Student: A tyrosine stands out among the small valine and alanine side chains on this target's sheet. What surrounds it? The target is a nuclear transport factor 2 family protein from Pseudomonadota, and the binder is a 68-residue minibinder.

Target sequence: MQRTVHDYLKALEAGDADKAASLFIPDGWVESPFLGRLPVRQFIKKVAESSKGTKLTVHDVLVSAEGHLRAVAYYLYDWRLKDGSRVAFDCADVFNFDPSSGRIQSIVLVYDTHPVRGVVESKYP

Starting binder: SNYSSGYLIELYEVKGELFLILEIKGKYKVFPGYDGENYDLPKKTFKTLEEARKIVKEEIKKFLEKLN

Predicted complex (target, then binder):
Amino acid sequence: MQRTVHDYLKALEAGDADKAASLFIPDGWVESPFLGRLPVRQFIKKVAESSKGTKLTVHDVLVSAEGHLRAVAYYLYDWRLKDGSRVAFDCADVFNFDPSSGRIQSIVLVYDTHPVRGVVESKYP
Amino acid sequence: SNYSSGYLIELYEVKGELFLILEIKGKYKVFPGYDGENYDLPKKTFKTLEEARKIVKEEIKKFLEKLN
């Protein structure tokens, strides 16, 4: 589980949709507050499309205390947008794994939307 | 032990949103999955699980009230 989480985060950071998709079951998906639920390739491509550069700093990879096939990637997402602005926020992505293959079934992004909302809603002086 | 310094302790799913309690180095962090008004919550840590549970339940209540 932990190795797969790190491999996914590297693919996300690199915008490598094919590498990311290889870690999922065929019908795997990612859900985020702003993009909703998307197939993994579409999610990675949309994130890469909106980004001038992405840097991820992993704080920890947490496993389920109760032994569920579930993990949390706790990391700083440092997002440079194409307009030159920059947003950095902590994420707690929830990974659910497929028991038969050990591949990722789904990821649900959980993060504080306030830093992102402020950037989008900021007004020009 | 593994590559982890802590655990996902509890996960609450409410109306499609996730609320998490993480344990990191013996302290607890709360991630509410909705766009709430407790802007400082992601920066806080709590000493006990009971404190974290209280906060999560308060955030769930606020989330449900916001939907109405």

Tutor: That is the target's Tyr74, beside a hydrophobic patch of Leu62, Val72, Ala92, Val94, Val108 and Val110. A more polar target loop carries Asp112, Thr113, His114 and Arg117. Every structure and binding change here is computed from modelled interfaces, not measured.

Student: The binder's Leu18 rests on target Val94, Val108 and Val110, and its Ile24 on target Leu62 and Tyr74. What do Leu18→Tyr and Ile24→Val do?

Tutor: They give a better predicted binder, which becomes the running best. Tyr18 keeps target Val94 and Val108 but leaves Val110, Val24 keeps its partners, and binder Phe31 gains target Cys91. Tyrosine may suit the patch's rim, though either substitution could be responsible.

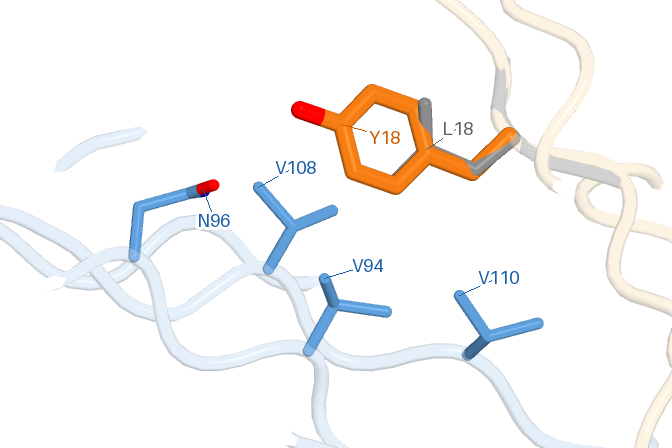
Leu18→Tyr, with the old side chain gray, the new one orange, and target Val94, Asn96, Val108 and Val110 blue. Here and below, any dashes link polar atoms that lie close in one sampled model; some don't hold up in repeat predictions, and the text doesn't count them.

Student: And Glu23→Lys with Pro42→Trp? Glu23 grazes target Leu62, while Pro42, in a loop, lies against target Asp112.

Tutor: The pair is predicted to stabilize the complex, and both carry forward. Lys23 stays peripheral, but Trp42 spreads across target Asp90, Cys91, Ala92, Val110, Tyr111 and Asp112, so its broad ring is the likelier contributor. Binder Glu37 and Tyr39 also engage target Arg117, while binder Val24 and Phe31 lose some packing.

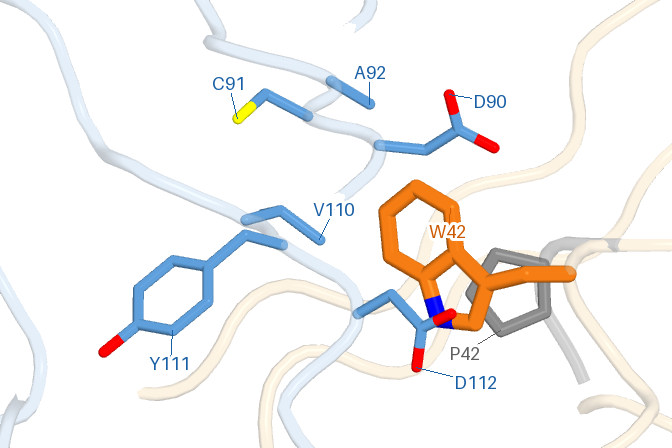
Pro42→Trp beside target Asp90, Ala92, Val110 and Asp112.

Student: The binder's Leu20 sits on target Val94 and Val110. Its Asp35 hydrogen-bonds to target Thr113 and forms a salt bridge with Arg117. What about Leu20→Tyr with Asp35→Asn?

Tutor: That design is a far poorer predicted binder, with no reliable placement on the target. Tyrosine may crowd the patch, and asparagine lacks the charge for a salt bridge.

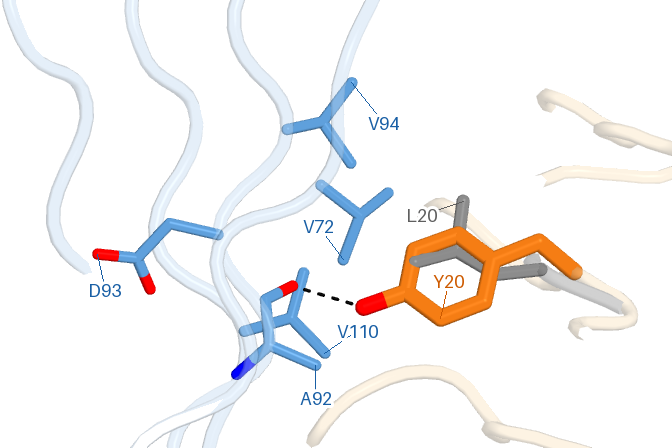
Leu20→Tyr among target Val72, Ala92, Val94 and Val110.

Student: Suppose Leu20→Glu comes with Tyr7→Val, replacing a ring that lies on target Val63 and Ala65?

Tutor: This is predicted to be severely damaging. Again no dependable pose emerges, plausibly because burying a carboxylate among valines is costly, though losing Tyr7 may contribute.

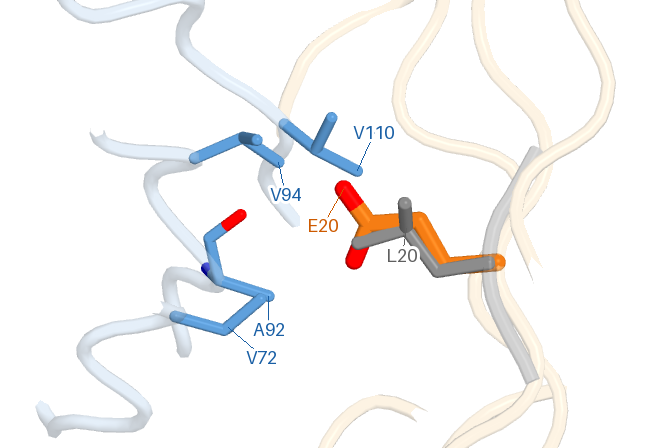
Leu20→Glu, laid onto the earlier design's pose, near target Val94 and Val110.

Student: How about Ile9→Pro, Leu20→Lys and Tyr39→Met? Ile9 brushes target Ala65 and Glu66, while Tyr39 leans on target His114 and hydrogen-bonds to Arg117.

Tutor: They are predicted to destabilize the complex greatly, leaving its arrangement uncertain. Proline can disrupt a strand. Still, tyrosine, glutamate and lysine at binder position 20 all accompany large losses, suggesting a need for a compact nonpolar side chain.

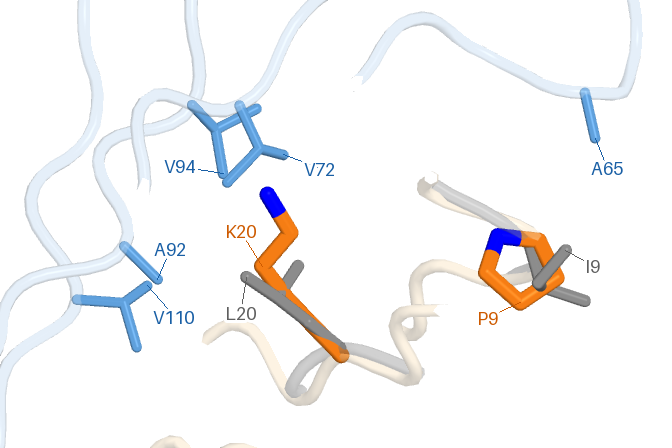
Leu20→Lys and Ile9→Pro, overlaid on the earlier design's pose, with target Ala65, Val94 and Val110.

Student: Binder Leu8 pairs its backbone with target Val63 and Ala65, tucking its side chain against Arg70 and Val72. What happens with Leu8→Glu, its neighbour Tyr7→Asp, and Glu37→Asp at the salt bridge to target Arg117?

Tutor: Predicted binding is much poorer. Glu8 merely skims target Leu62, and neither aspartate holds a steady contact, although binder Ile9 picks up target Leu62 and Val63. Adjacent negative charges probably unsettle the strand pairing.

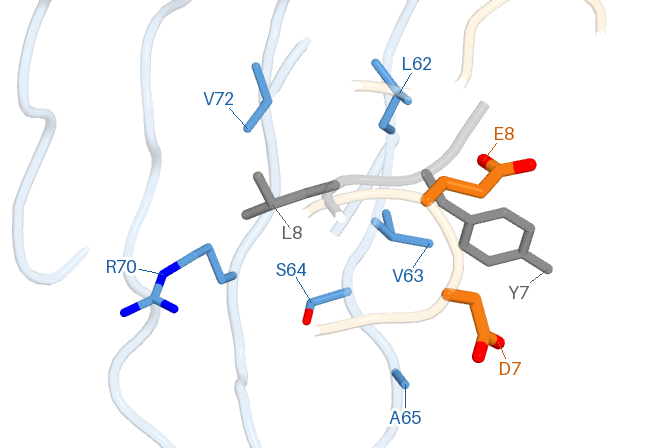
Leu8→Glu and Tyr7→Asp near target Val63, Ala65, Arg70 and Val72.

Student: What of Leu22→Phe with Asp35→Ser? Leu22 meets target Leu62 and Val72, and Asp35 holds target Thr113 and Arg117.

Tutor: The combination is predicted to be very damaging. Phe22 adds target Tyr74 and Ala92, and binder Tyr34 reaches target Pro33, but Ser35 retains only a glancing contact with Arg117. The lost polar bonds may outweigh the packing, or the ring may fit badly.

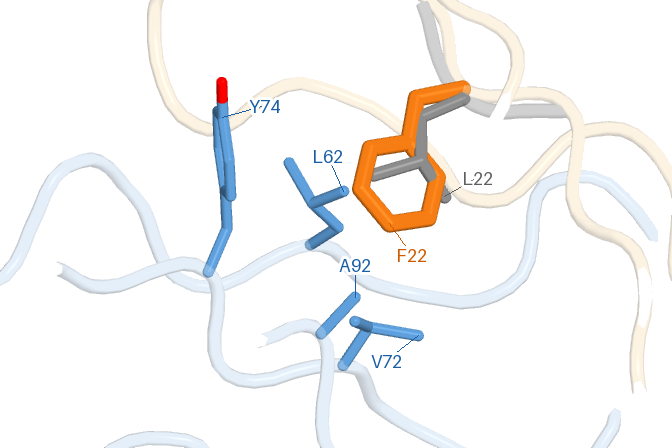
Leu22→Phe with target Leu62, Val72, Tyr74 and Ala92.

Student: Binder Tyr18 covers target Val94 and Val108, and binder Phe31 covers target Tyr74 and Ala92. How do Tyr18→Val and Phe31→Tyr fare?

Tutor: They make a poorer predicted binder. Tyr31 keeps its packing and adds a hydrogen bond to target Tyr74, while Val18 loses target Val94. Valine may be too short, and the new bond may not repay stripping water from the hydroxyl.

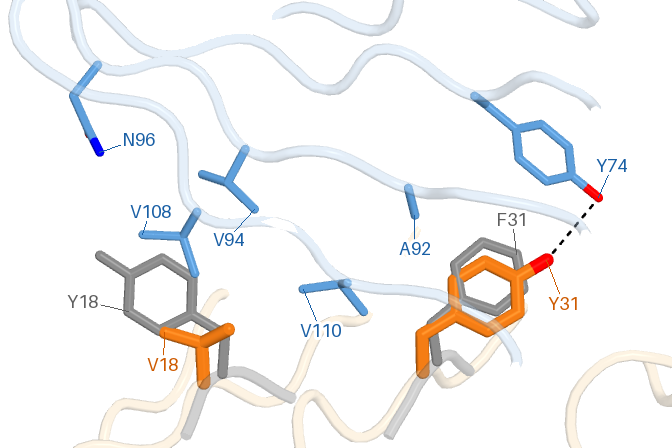
Phe31→Tyr and Tyr18→Val with target Tyr74, Ala92, Val94 and Val108.

Student: And Val24→Ile with Trp42→Ser? Val24 now only skirts the target, while Trp42 spans the surface between target Asp90 and Asp112.

Tutor: These are predicted to destabilize the complex. Ile24 settles against target Leu62 and Tyr74, but Ser42 scarcely reaches Asp90 and Asp112. Losing the ring's coverage seems the likelier cause.

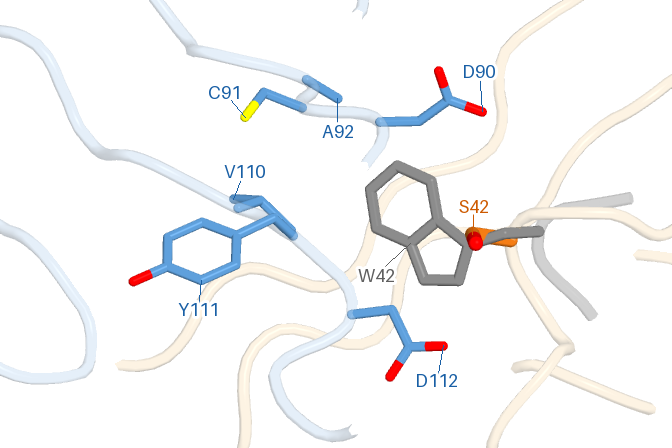
Trp42→Ser beside target Asp90, Ala92, Val110 and Asp112.

Student: What if Leu8→Glu, on the paired strand, accompanies Lys29→Glu? That lysine lies along target Tyr74.

Tutor: The result is a far poorer predicted binder, and its position cannot be modelled with confidence. Glutamate again seems a poor replacement for leucine's packing, even near target Arg70, but the charge reversal at binder position 29 could also matter.

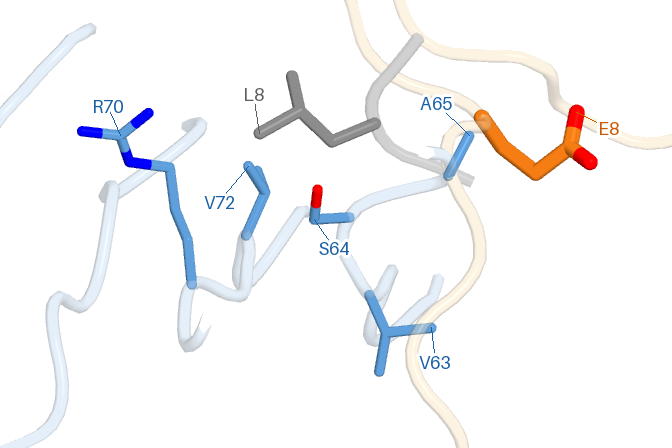
Leu8→Glu, placed on the earlier design's pose, near target Val63, Ala65, Arg70 and Val72.

Student: Binder Gly36 hydrogen-bonds through its backbone to target Arg117. What do Gly36→Glu and Trp42→Glu do?

Tutor: They are predicted to be damaging. Glu42 bonds to the backbone of target Asp112, but sits near its negative charge and lacks the ring's packing. Glu36 only grazes target His114, and binder Asp35 releases Thr113 and Arg117. Repulsion and a reshaped loop may both contribute.

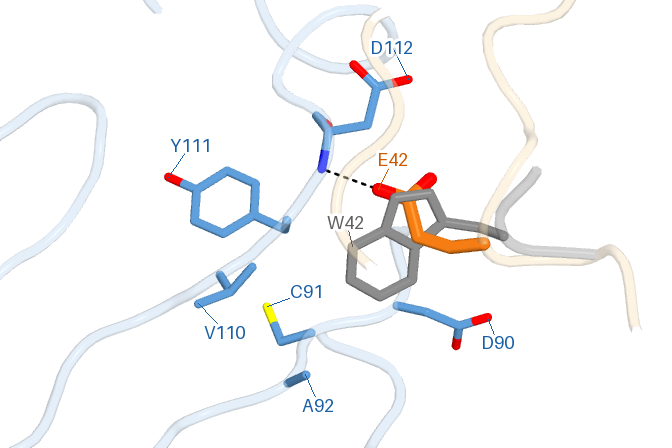
Trp42→Glu with target Asp90, Val110, Tyr111 and Asp112.

Student: In the running best, Ser5, Glu17 and Asp40 have no steady target contact. What about Ser5→Lys, Glu17→Tyr and Asp40→Gly?

Tutor: Together they are predicted to be advantageous, and this becomes the running best. Tyr17 rests on target Pro33, Lys5 and Gly40 lightly touch target Val63 and His114 respectively, and binder Val24 regains Tyr74. Added packing or less negative charge near an acidic site could help, but no substitution is isolated.

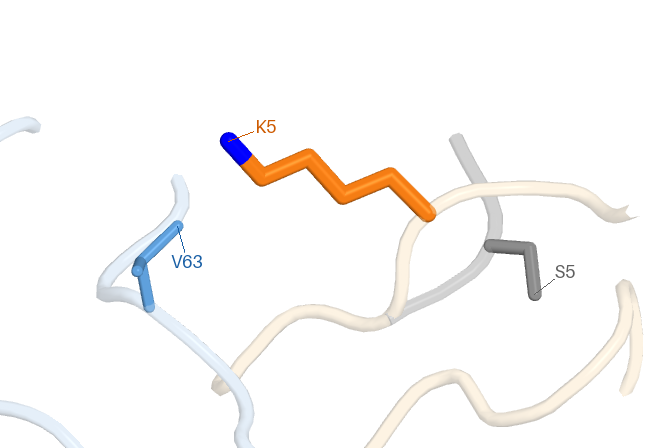
Ser5→Lys near target Val63.

Student: Take Leu8→Tyr, Glu37→Asp and Tyr39→Ile. Leu8 still pairs with the target strand, and both Glu37 and Tyr39 bond to target Arg117. What follows?

Tutor: A much poorer predicted binder. Tyr8 makes broader side-chain contact, including a hydrogen bond to target Arg70, but the backbone pairing disappears. Asp37 and Ile39 lose the bonds to Arg117. The new contacts apparently cannot replace these anchors.

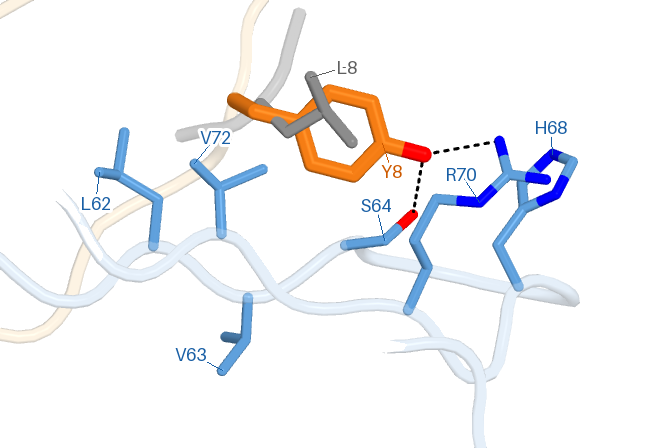
Leu8→Tyr among target Leu62, Ser64, Arg70 and Val72.

Student: And Tyr18→Trp with Tyr34→His? Tyr18 lies on target Val94 and Val108, while Tyr34 hardly meets target Thr113.

Tutor: That pair is predicted to destabilize the complex. Both new residues keep the same partners, so the contacts do not explain it.

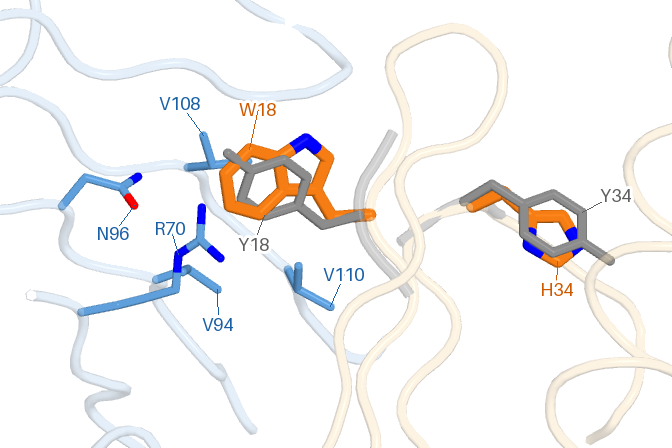
Tyr18→Trp and Tyr34→His, with target Val94, Asn96 and Val108.

Student: What about Lys23→Phe, Tyr34→Ser and Asp35→Lys? The first two positions touch the target only lightly, whereas Asp35 bonds to target Thr113 and Arg117.

Tutor: This design is a poorer predicted binder. Phe23 remains marginal, and Ser34 gains target Pro33 and hydrogen bonds to Tyr111 and Thr113. However, binder positions 35 and 37 both lose their salt bridges, perhaps because lysine repels target Arg117.

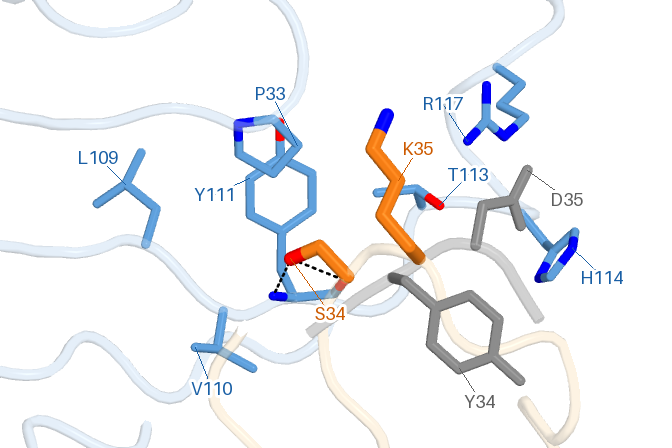
Tyr34→Ser and Asp35→Lys with target Pro33, Tyr111, Thr113 and Arg117.

Student: How do Leu8→Val and Trp42→Thr compare, given leucine's contact with target Arg70 and Val72 and tryptophan's wide footprint?

Tutor: They are predicted to be highly damaging. Val8 preserves the backbone pairing but trades target Arg70 for Leu62, and Thr42 keeps only target Asp112. The smaller side chains probably leave too much surface uncovered.

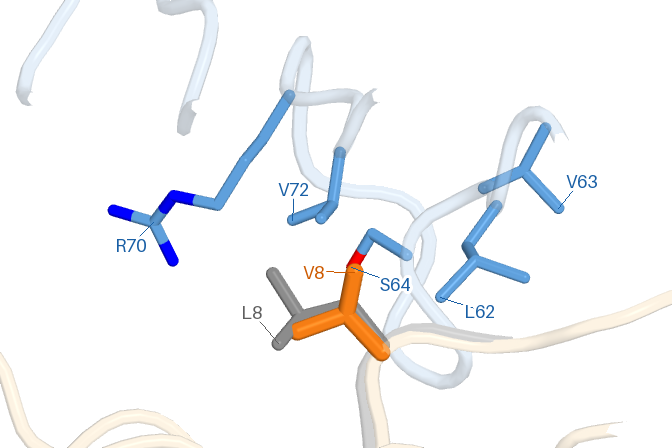
Leu8→Val beside target Leu62, Val63, Arg70 and Val72.

Student: Suppose Tyr18→Ile, over target Val94 and Val108, comes with Gly40→His, at the fringe of target His114?

Tutor: Predicted binding is poorer. Ile18 swaps target Val94 for Val110, His40 finds no steady partner, and binder Tyr39 lets go of Arg117. Tyrosine may fit the rim better, or glycine may permit a useful loop shape.

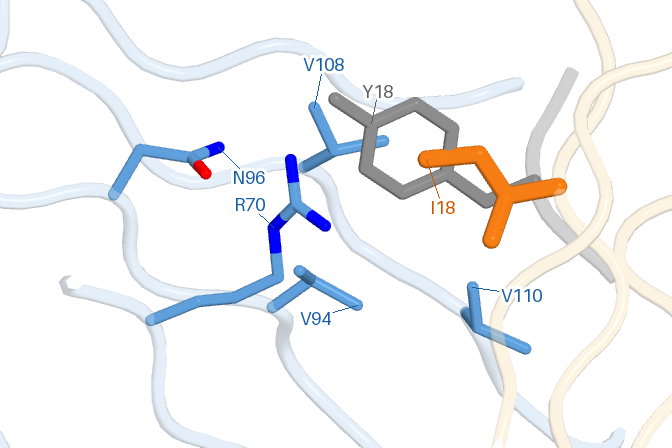
Tyr18→Ile with target Val94, Val108 and Val110.

Student: What do Tyr34→Phe, Asn38→Gly and Tyr39→Phe do? Tyr34 and Asn38 skim target Thr113 and His114 respectively, while Tyr39 contacts His114 and bonds to Arg117.

Tutor: They are predicted to destabilize the complex severely. Binder Phe34 gains packing against the target's Pro33, Phe34 and Thr113, but Gly38 has no steady contact and Phe39 keeps only His114. Binder Gly36 and Glu37 also lose Arg117. The missing hydroxyl at position 39, or a looser backbone, may unravel that network.

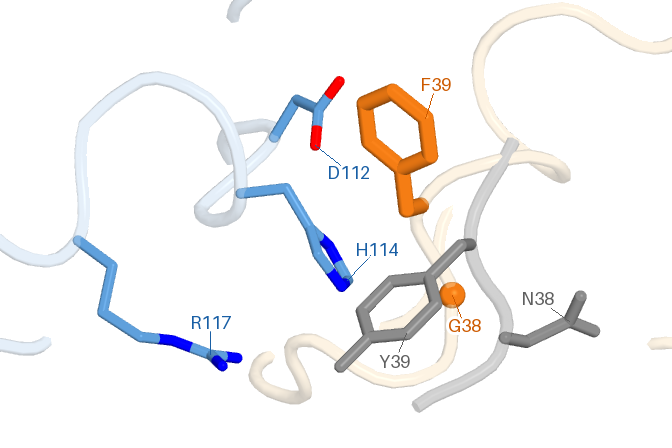
Tyr39→Phe and Asn38→Gly near target Asp112, His114 and Arg117.

Student: Which design is best overall?

Tutor: The one combining Ser5→Lys, Glu17→Tyr, Leu18→Tyr, Glu23→Lys, Ile24→Val, Asp40→Gly and Pro42→Trp. It is a far better predicted binder than the start, with a confidently modelled interface.

Final binder: SNYSKGYLIELYEVKGYYFLILKVKGKYKVFPGYDGENYGLWKKTFKTLEEARKIVKEEIKKFLEKLN

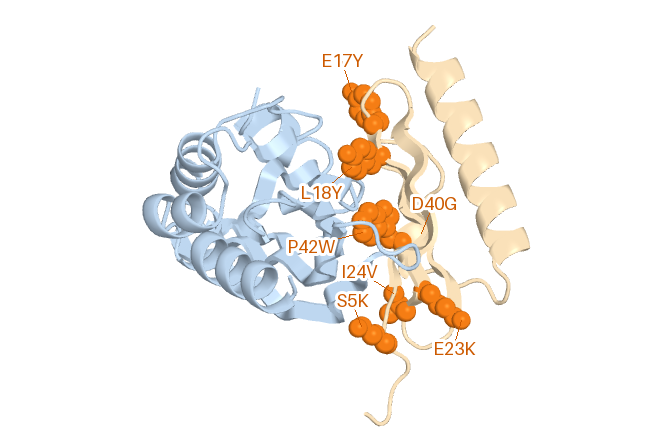
The final complex, with the target pale blue, the binder pale orange, and side chains that differ from the start as orange spheres.

Student: So what does this target want from a binder?

Tutor: The predictions favor a paired strand, a fitted hydrophobic face and a polar loop, though substitutions come in groups, so each position's preference is an inference. On the binder, Leu8 combines backbone bonds to target Val63 and Ala65 with side-chain packing. Leu20 and Leu22 cover the hydrophobic patch, Phe31 meets target Tyr74, and Tyr18 covers target Val94 and Val108. Binder position 42 favors tryptophan's broad ring. Around target Arg117, the favored binder residues are acidic Asp35 and Glu37, flexible Gly36 and hydrogen-bonding Tyr39.

The predictions disfavor charge or extra bulk at binder positions 8 and 20, small or acidic side chains at 42, and changes that loosen the hold on target Arg117, even when new contacts appear elsewhere.